Mutating a nanobody against an integrase DNA-binding domain

The target, an integrase DNA-binding domain-containing protein from Hyphomicrobiales (possibly just one domain of it): MPNIYLTDTFVRTVRCPADKDQIIYWDNPVSPDGKVRHGAVGGLGLRVTARGNKSFVHAYAFNGERRRKALGAAGVLNVGSARLAVLERERKLGEGSDPDTDERELTVRDAIDRYWSTHIC

The starting nanobody (VHH): QVQLQESGGGLVQAGGSLRLSCAASGNIRSSDIMGWYRQAPGKERELVAGITSGGITNYADSVKGRFTISRDNAKNTVYLQMNSLKPEDTAVYYCAVIRFGRSPDEPAIAYWGQGTQVTVSS

Predicted starting complex, target first:
Amino acid sequence: MPNIYLTDTFVRTVRCPADKDQIIYWDNPVSPDGKVRHGAVGGLGLRVTARGNKSFVHAYAFNGERRRKALGAAGVLNVGSARLAVLERERKLGEGSDPDTDERELTVRDAIDRYWSTHIC
Amino acid sequence: QVQLQESGGGLVQAGGSLRLSCAASGNIRSSDIMGWYRQAPGKERELVAGITSGGITNYADSVKGRFTISRDNAKNTVYLQMNSLKPEDTAVYYCAVIRFGRSPDEPAIAYWGQGTQVTVSS
């Protein structure tokens, strides 16, 4: 699993190796040149496919289950905004919350509660 | 749909200060990231500062200690306080909202303002 300090220049120029269908580069404070840089976020990856698609992913564990969430396409996200997204998701994980308990689940629960409070009687 | 309106740009001497504001119309979701990007002539657009609804911030190394991002969730407004400005801070500054998909098949979407010019003279 290649580790590299992600930069917007790297995201723009990287290509998937010819012998692979895809590869994920994991954000790391230590680059292959041995220099240490600040701001890298553990669990953030850049997925690059043989067709040239590039997207950011968040790898994490919740209740013993390993997960990988696609965050969004490179170009919509850059390295800075992808790092922010993972930091917020890791904050939720640190509180014991599932970062993929999304607004969709809360909206369903809110609708159920509203249904019971407004129907009957 | 999110629409963004920036204000507060202008011309300032080195060492001076500016405060950028960006008002977002529409509903801002708790998962949205708000932030400021900039693009100087001949350079790629870069994240200057971003902030989550939970208050987590990220700054470009070149602005740490000089710039402060904040947001007013009641007004859906994000601010960038820029102190100790340098000529290299000269750029068009763009407000952005990044909205993440709610399902595995829904892509993230970026909403951009029109940009406001910041020029720092020596």
């Amino acid at each position: 699993m290649p580790n590299i300090y992600l930069t917007d220049t790297f995201v723009r120029t990287v290509r998937c190796p010819a012998d692979k269908d895809q590869i994920i580069y994991w954000d790391n404070p230590v680059s292959p040149d041995g220099k240490v840089r600040h701001g890298a976020v553990g669990g953030l990856g850049l997925r690059v496919t043989a067709r040239g698609n590039k997207s950011f992913v968040h790898a994490y564990a919740f209740n013993g289950e390993r997960r990988r969430k696609a965050l969004g396409a490179a170009g919509v996200l850059n390295v800075g905004s992808a790092r922010l997204a993972v930091l917020e998701r890791e904050r939720k994980l640190g509180e014991g919350s599932d970062p993929d308990t999304d607004e969709r689940e809360l909206t369903v629960r809110d609708a159920i509660d509203r249904y019971w409070s407004t129907h009957i009687c | 749909q999110v629409q963004l309106q920036e204000s507060g740009g202008g011309l300032v001497q080195a060492g001076g200060s500016l405060r950028l504001s960006c008002a977002a119309s529409g509903n801002i979701r708790s998962s949205d990231i708000m932030g400021w990007y900039r693009q100087a002539p001949g350079k790629e657009r870069e994240l200057v500062a971003g902030i989550t609804s939970g208050g987590i911030t990220n700054y470009a190394d070149s602005v740490k200690g000089r710039f402060t991002i904040s947001r007013d969730n009641a007004k859906n407004t994000v601010y960038l306080q820029m102190n100790s400005l340098k000529p290299e801070d000269t750029a068009v500054y763009y407000c952005a909202v990044i909205r993440f998909g709610r399902s595995p098949d829904e892509p993230a979407i970026a909403y951009w303002g029109q940009g406001t010019q910041v020029t720092v003279s020596s």

The site centres on a target helix running from Gly80 to Arg91, which offers nonpolar Leu84, Ala85 and Leu87 beside charged Glu88 and Arg91. Nearby are a strand around Lys69, a loop carrying Leu77 and a highly charged stretch around Glu103. Numbering is sequential along each chain, without an antibody scheme. Every structure and binding effect here is computed, not measured. Each variant is made from the current lead, initially the starting nanobody, and compared with it.

1. Think of I56P as a large predicted downgrade to binding. The binder's Ile56, in CDR2, lies against target Leu87 and Arg91, and with proline there the complex cannot be modelled reliably. Proline shortens the nonpolar reach and constrains the backbone, either of which could unseat the loop. Ile56 stays.

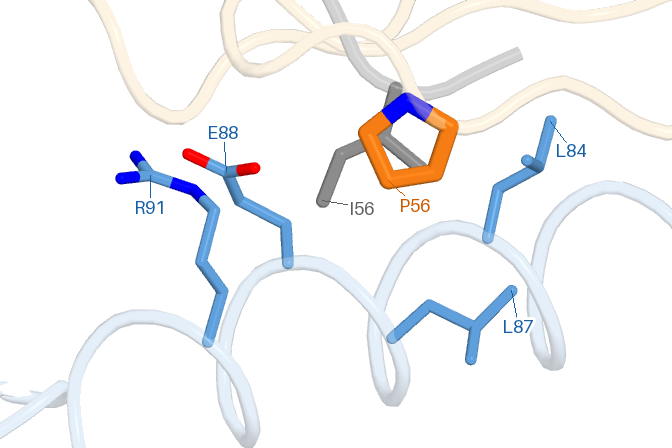
I56P near target Leu84, Leu87, Glu88 and Arg91, with the old side chain gray, the new one orange and target residues blue. Each close-up shows one of several predicted models, with close polar atoms joined by dashes; the text follows the consensus of the predictions, so the two can differ.

2. Following T57V, the target is expected to be bound about as well as by the current lead. This CDR2 position only grazes target Leu84 with either residue, so trading a hydroxyl for a methyl probably changes little at the interface. The mutation is not kept.

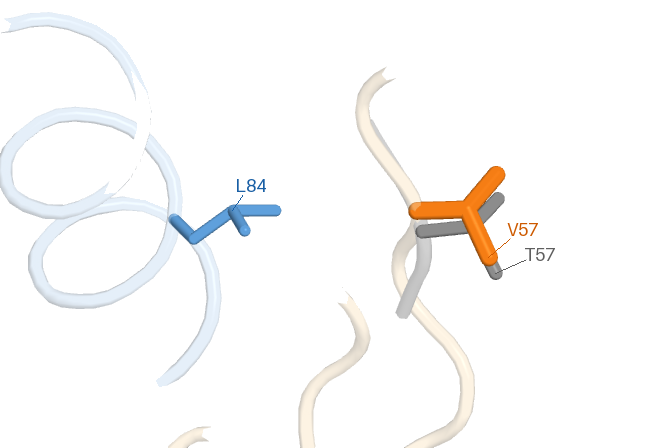
T57V beside target Leu84.

3. Predicted binding after G50W deteriorates sharply. The binder's Gly50, at the base of CDR2, makes only glancing contact with target Leu84, and the tryptophan variant finds no convincing placement. A light contact need not mean spare room: glycine may be what lets the helix sit so close. Gly50 stays.

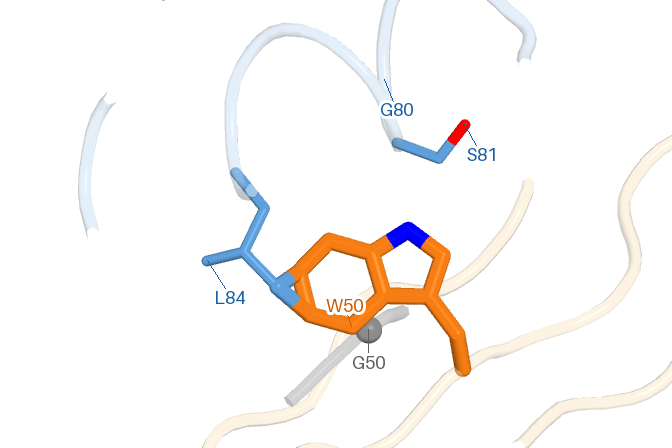
G50W with target Gly80, Ser81 and Leu84.

4. The G101R variant is modelled to bind far less tightly than the current lead. Gly101 in CDR3 just brushes target Lys69, and with arginine the binding geometry becomes uncertain. The loop may need glycine's small size or flexibility, and a positive charge near a lysine is unlikely to help. The mutation is dropped.

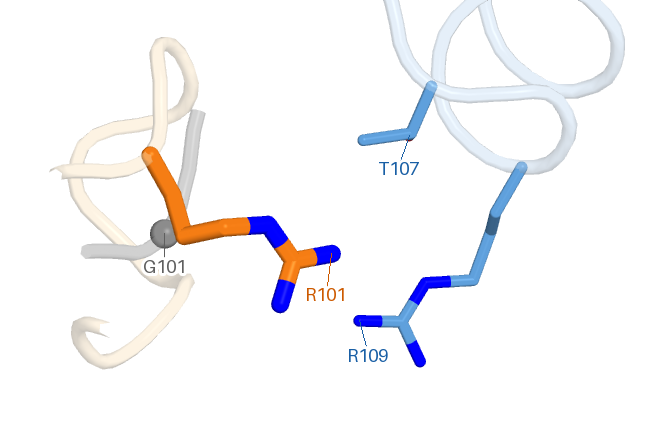
G101R with target Thr107 and Arg109.

5. Here is the prediction for I56D: binding is far down. Isoleucine's contacts with target Leu87 and Arg91 give way to a complex with no dependable structure. Aspartate could in principle pair with Arg91, but it is a poor partner for leucine and brings negative charge near Glu88. As with proline, losing the nonpolar cover is a plausible cause, and Ile56 remains.

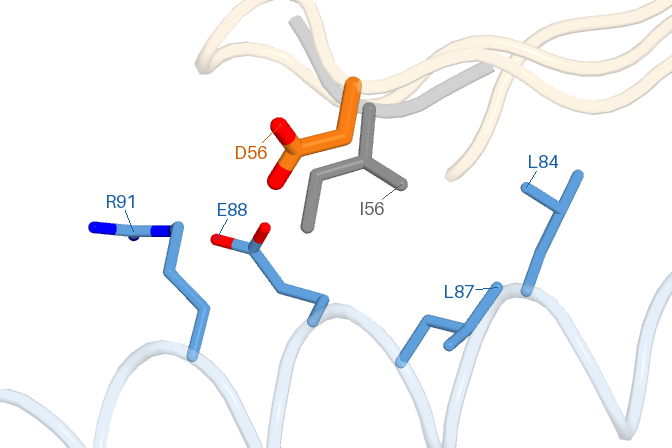
I56D laid onto the earlier design's pose, with target Leu84, Leu87, Glu88 and Arg91.

6. A110F is predicted to be a major setback. Ala110 in CDR3 lightly touches target Val76, and the phenylalanine variant has no trustworthy bound arrangement. That slight contact does not explain much, though the ring may be too large for the space or may reshape CDR3. Alanine is retained.

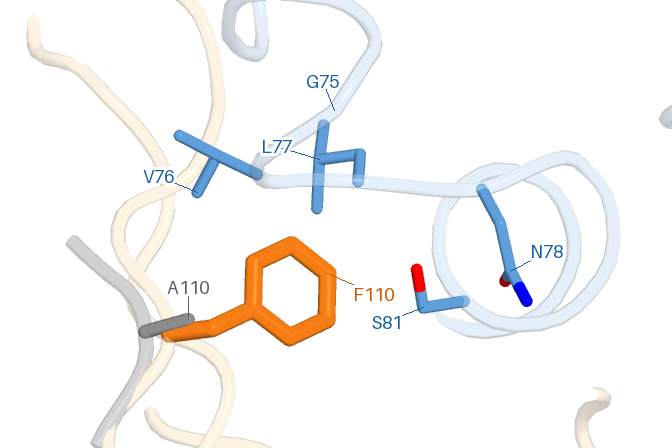
A110F laid onto the earlier design's pose, with target Gly75, Val76, Leu77, Asn78 and Ser81.

7. Think of T52Q as a steep downgrade to predicted binding. Thr52 in CDR2 nestles against target Leu84 and Glu88 and hydrogen-bonds to the glutamate, whereas the glutamine variant cannot be placed with confidence. Glutamine can donate hydrogen bonds too, but it probably overshoots a spot that suits threonine's compact methyl and hydroxyl. Thr52 stays.

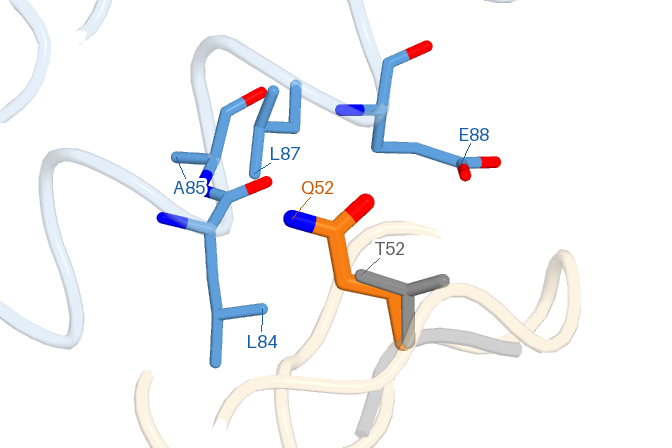
T52Q laid onto the earlier design's pose, with target Leu84, Ala85, Leu87 and Glu88.

8. Following F100R, the target is expected to be bound far worse than by the current lead. The ring of Phe100 in CDR3 rests on target Leu77 and Ala85, and replacing it leaves no reliable model of the complex. This nonpolar patch presumably cannot compensate for burying a charge. The mutation is discarded.

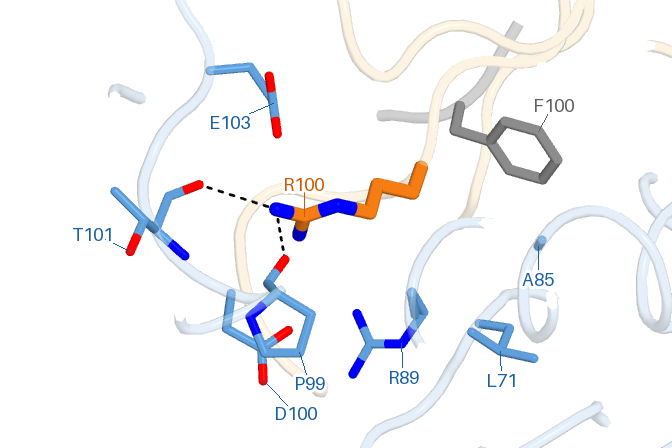
F100R with target Leu71, Ala85, Arg89, Pro99, Asp100, Thr101 and Glu103.

9. Computed binding after G50Y falls a long way. The binder again swaps glycine's faint contact with target Leu84 for an aromatic ring, and again no clear binding mode emerges. Tyrosine and tryptophan faring alike suggests a shortage of room, although small side chains are untested. Gly50 is kept.

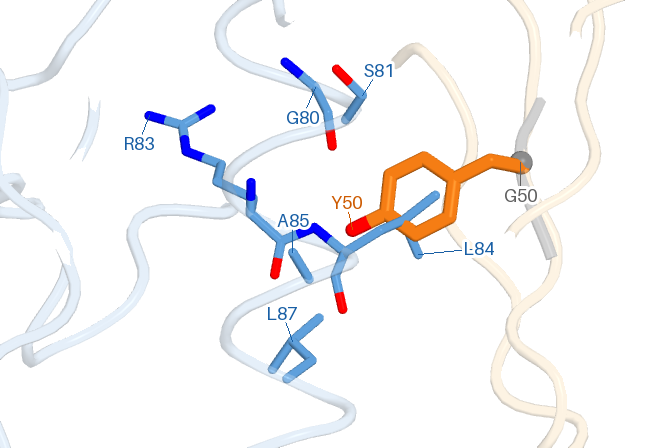
G50Y laid onto the earlier design's pose, with target Gly80, Ser81, Arg83, Leu84, Ala85 and Leu87.

10. The R102L variant is predicted to bind more tightly than the current lead. Arg102 in CDR3 forms a salt bridge with target Glu103. Leucine gives that up and leans on target Arg104, while the binder's Phe100 gains contact with target Leu71. An exposed salt bridge is often worth little, and removing a positive charge near Arg104 may let CDR3 settle closer. This variant becomes the current lead.

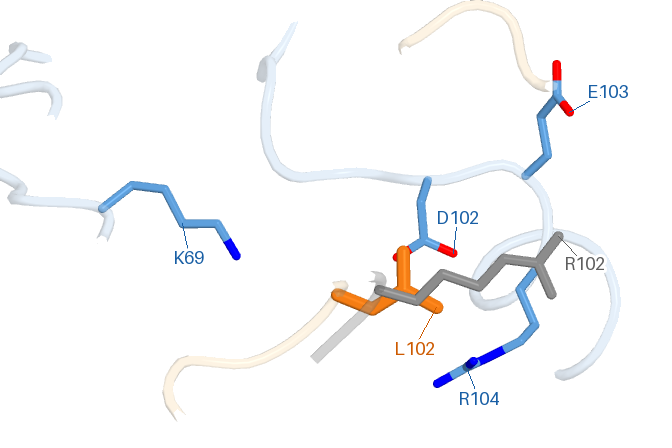
R102L with target Lys69, Asp102, Glu103 and Arg104.

11. The call for G101W is that modelled binding is sharply down. In the current lead, Gly101 hydrogen-bonds through its backbone to target Lys69, and with tryptophan the complex loses any well-defined pose. Since neutral tryptophan fares as poorly as arginine, bulk or backbone shape is a likelier explanation than charge alone. Gly101 stays.

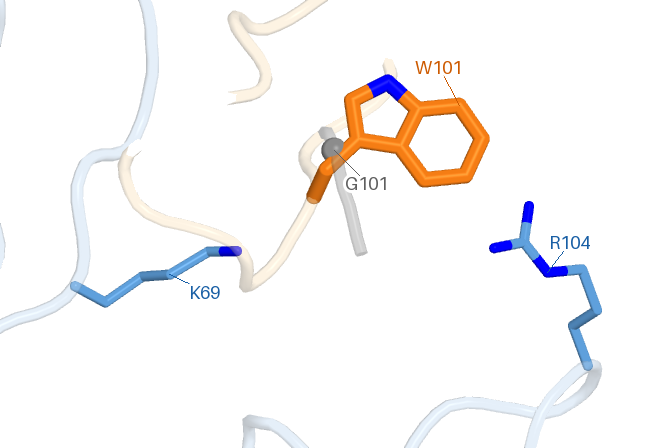
G101W laid onto the earlier design's pose, with target Lys69 and Arg104.

12. N58M is likely an improvement in predicted binding. Asn58 in CDR2 hydrogen-bonds to the backbone of target Gly80 and touches Leu84, while methionine lies along Gly80 and Arg83. A flexible nonpolar side chain can cover the helix where glycine leaves it open, which apparently outweighs the lost hydrogen bond. The current lead now carries N58M+R102L.

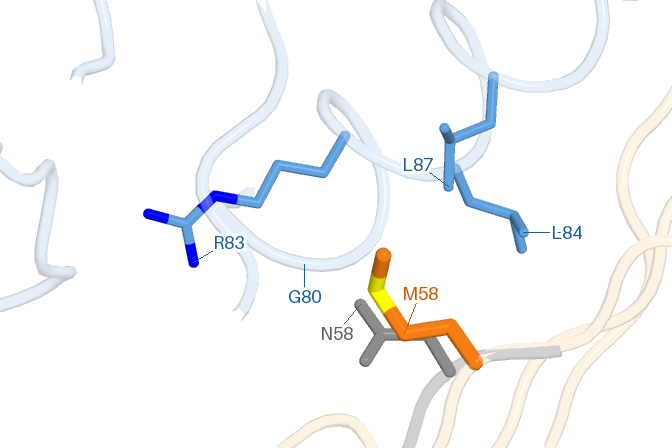
N58M with target Gly80, Arg83, Leu84 and Leu87.

13. Think of G54S as a predicted upgrade to binding. Gly54 in CDR2 hardly reaches target Glu88 and Arg91, but serine hydrogen-bonds to both and sits against the arginine. A hydroxyl can both donate and accept, which seems to suit this oppositely charged pair while adding little bulk. G54S joins the current lead.

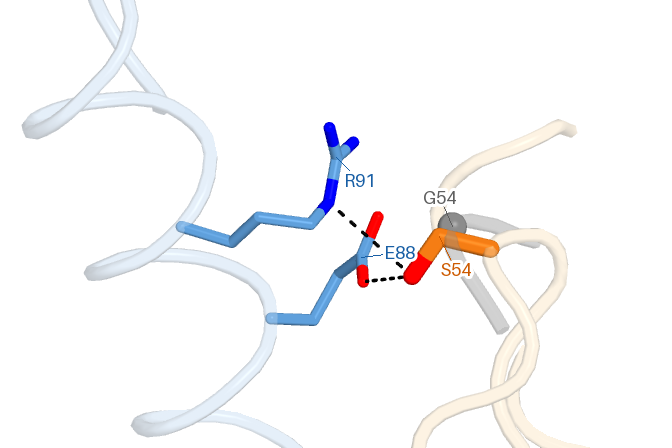
G54S with target Glu88 and Arg91.

14. Following I56N, the target should be bound much worse than by the current lead, according to the prediction. Where the binder's isoleucine presses on target Leu87 and Arg91, asparagine only skims Leu84, Leu87 and Glu88. It has neither aspartate's charge nor proline's rigidity, so the common thread appears to be loss of isoleucine's nonpolar reach. Ile56 is retained.

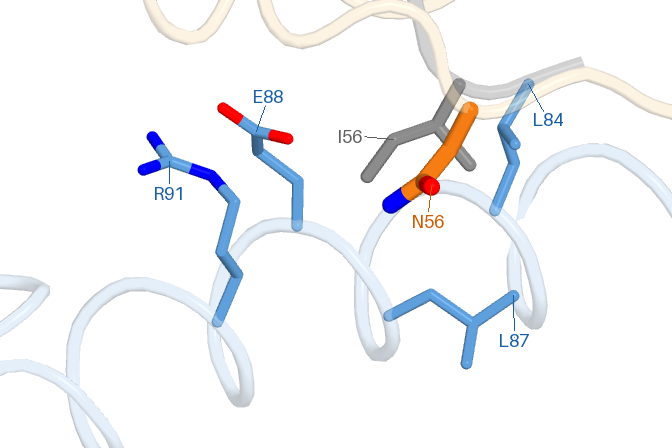
I56N with target Leu84, Leu87, Glu88 and Arg91.

15. Modelled binding after R29Y improves. Arg29 in CDR1 touches target Glu103 in the starting design but has no persistent partner in the current lead. Tyrosine settles against target Asp102 and Arg104. The binder's Ser31 also gains packing and a hydrogen bond with Asp102, and framework Leu47 gains contact with target Ser81. The broad ring may steady CDR1 on this charged stretch. R29Y is carried forward.

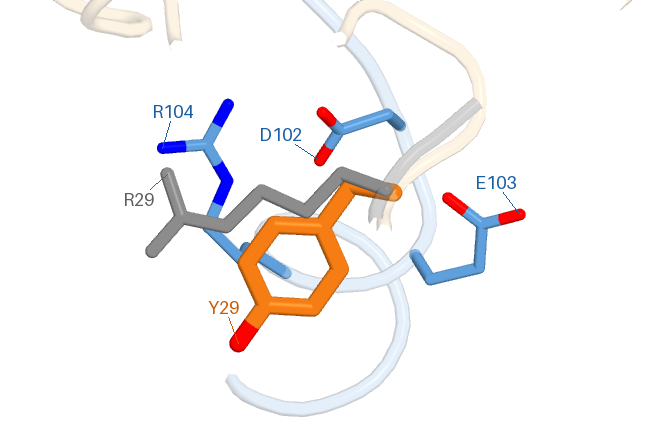
R29Y with target Asp102, Glu103 and Arg104.

16. The Y29S variant is computed to bind less tightly than the current lead. Serine keeps none of tyrosine's steady contact with target Asp102 and Arg104. The binder's Ser31 also lets go of Asp102, and Met58 loses a contact it has by now made with target Leu84. Serine retains a hydroxyl and, like tyrosine, lacks arginine's charge, so the ring's size and reach seem to be what count. Tyr29 stays.

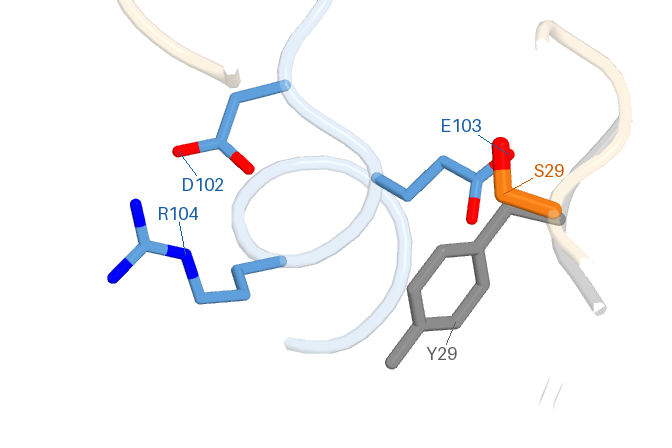
Y29S with target Asp102, Glu103 and Arg104.

17. Here is the prediction for I51S: binding is essentially flat. Either residue at this CDR2 position has only marginal contact with target Leu84. The side chain in this position usually faces the nanobody's core, so the result says little about folding stability. The mutation is not kept.

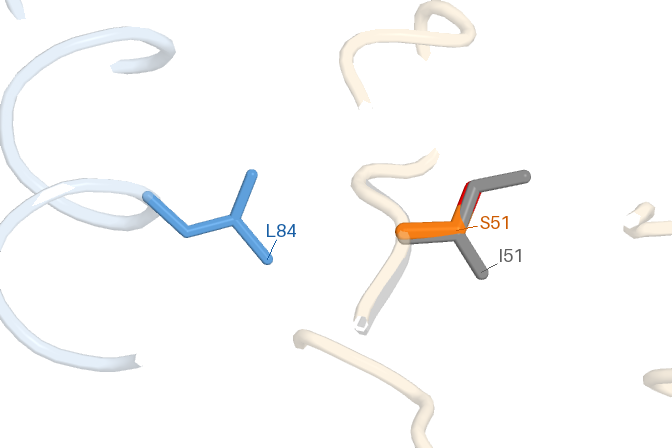
I51S beside target Leu84.

The best design overall is R29Y+G54S+N58M+R102L, with a confidently modelled interface and far better predicted binding than the start: QVQLQESGGGLVQAGGSLRLSCAASGNIYSSDIMGWYRQAPGKERELVAGITSSGITMYADSVKGRFTISRDNAKNTVYLQMNSLKPEDTAVYYCAVIRFGLSPDEPAIAYWGQGTQVTVSS

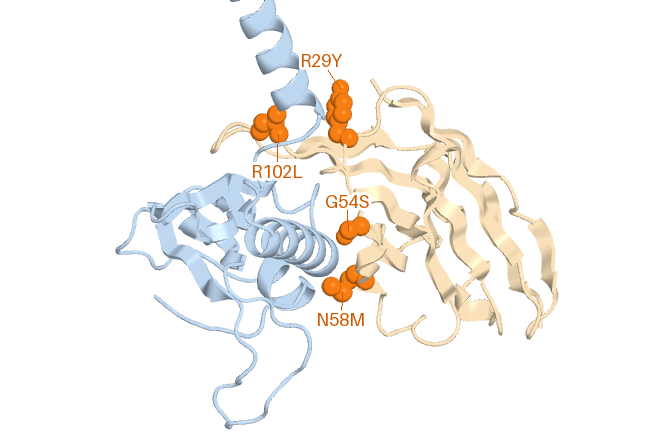
The whole final complex, with the target pale blue, the binder pale orange and the side chains changed by R29Y+G54S+N58M+R102L as orange spheres.

So what does this target want? Along its helix, the predictions favor nonpolar cover from the binder: Ile56 on Leu84, Leu87 and Arg91, and Met58 on Gly80 and Leu84. Binder Ile33 and Leu47 also contact this helix, though neither is tested. They favor short hydroxyl side chains at binder positions 52 and 54, with threonine bonding to target Glu88 and serine to Glu88 and Arg91.

In CDR3, they favor Phe100 on the nonpolar patch of target Leu71, Leu77 and Ala85, and glycine at 101, in a loop whose backbone hydrogen-bonds to the target strand from Lys69 to Leu71. Around target Asp102 and Arg104, the binder's Tyr29 and Leu102 are preferred over the original arginines, despite the acidic residues nearby.

The predictions argue against large side chains at binder positions 50, 101 and 110, glutamine at 52, proline or short polar residues at 56, arginine at 100 and serine at 29. Positions 51 and 57 tolerate the substitutions tried but gain nothing from them.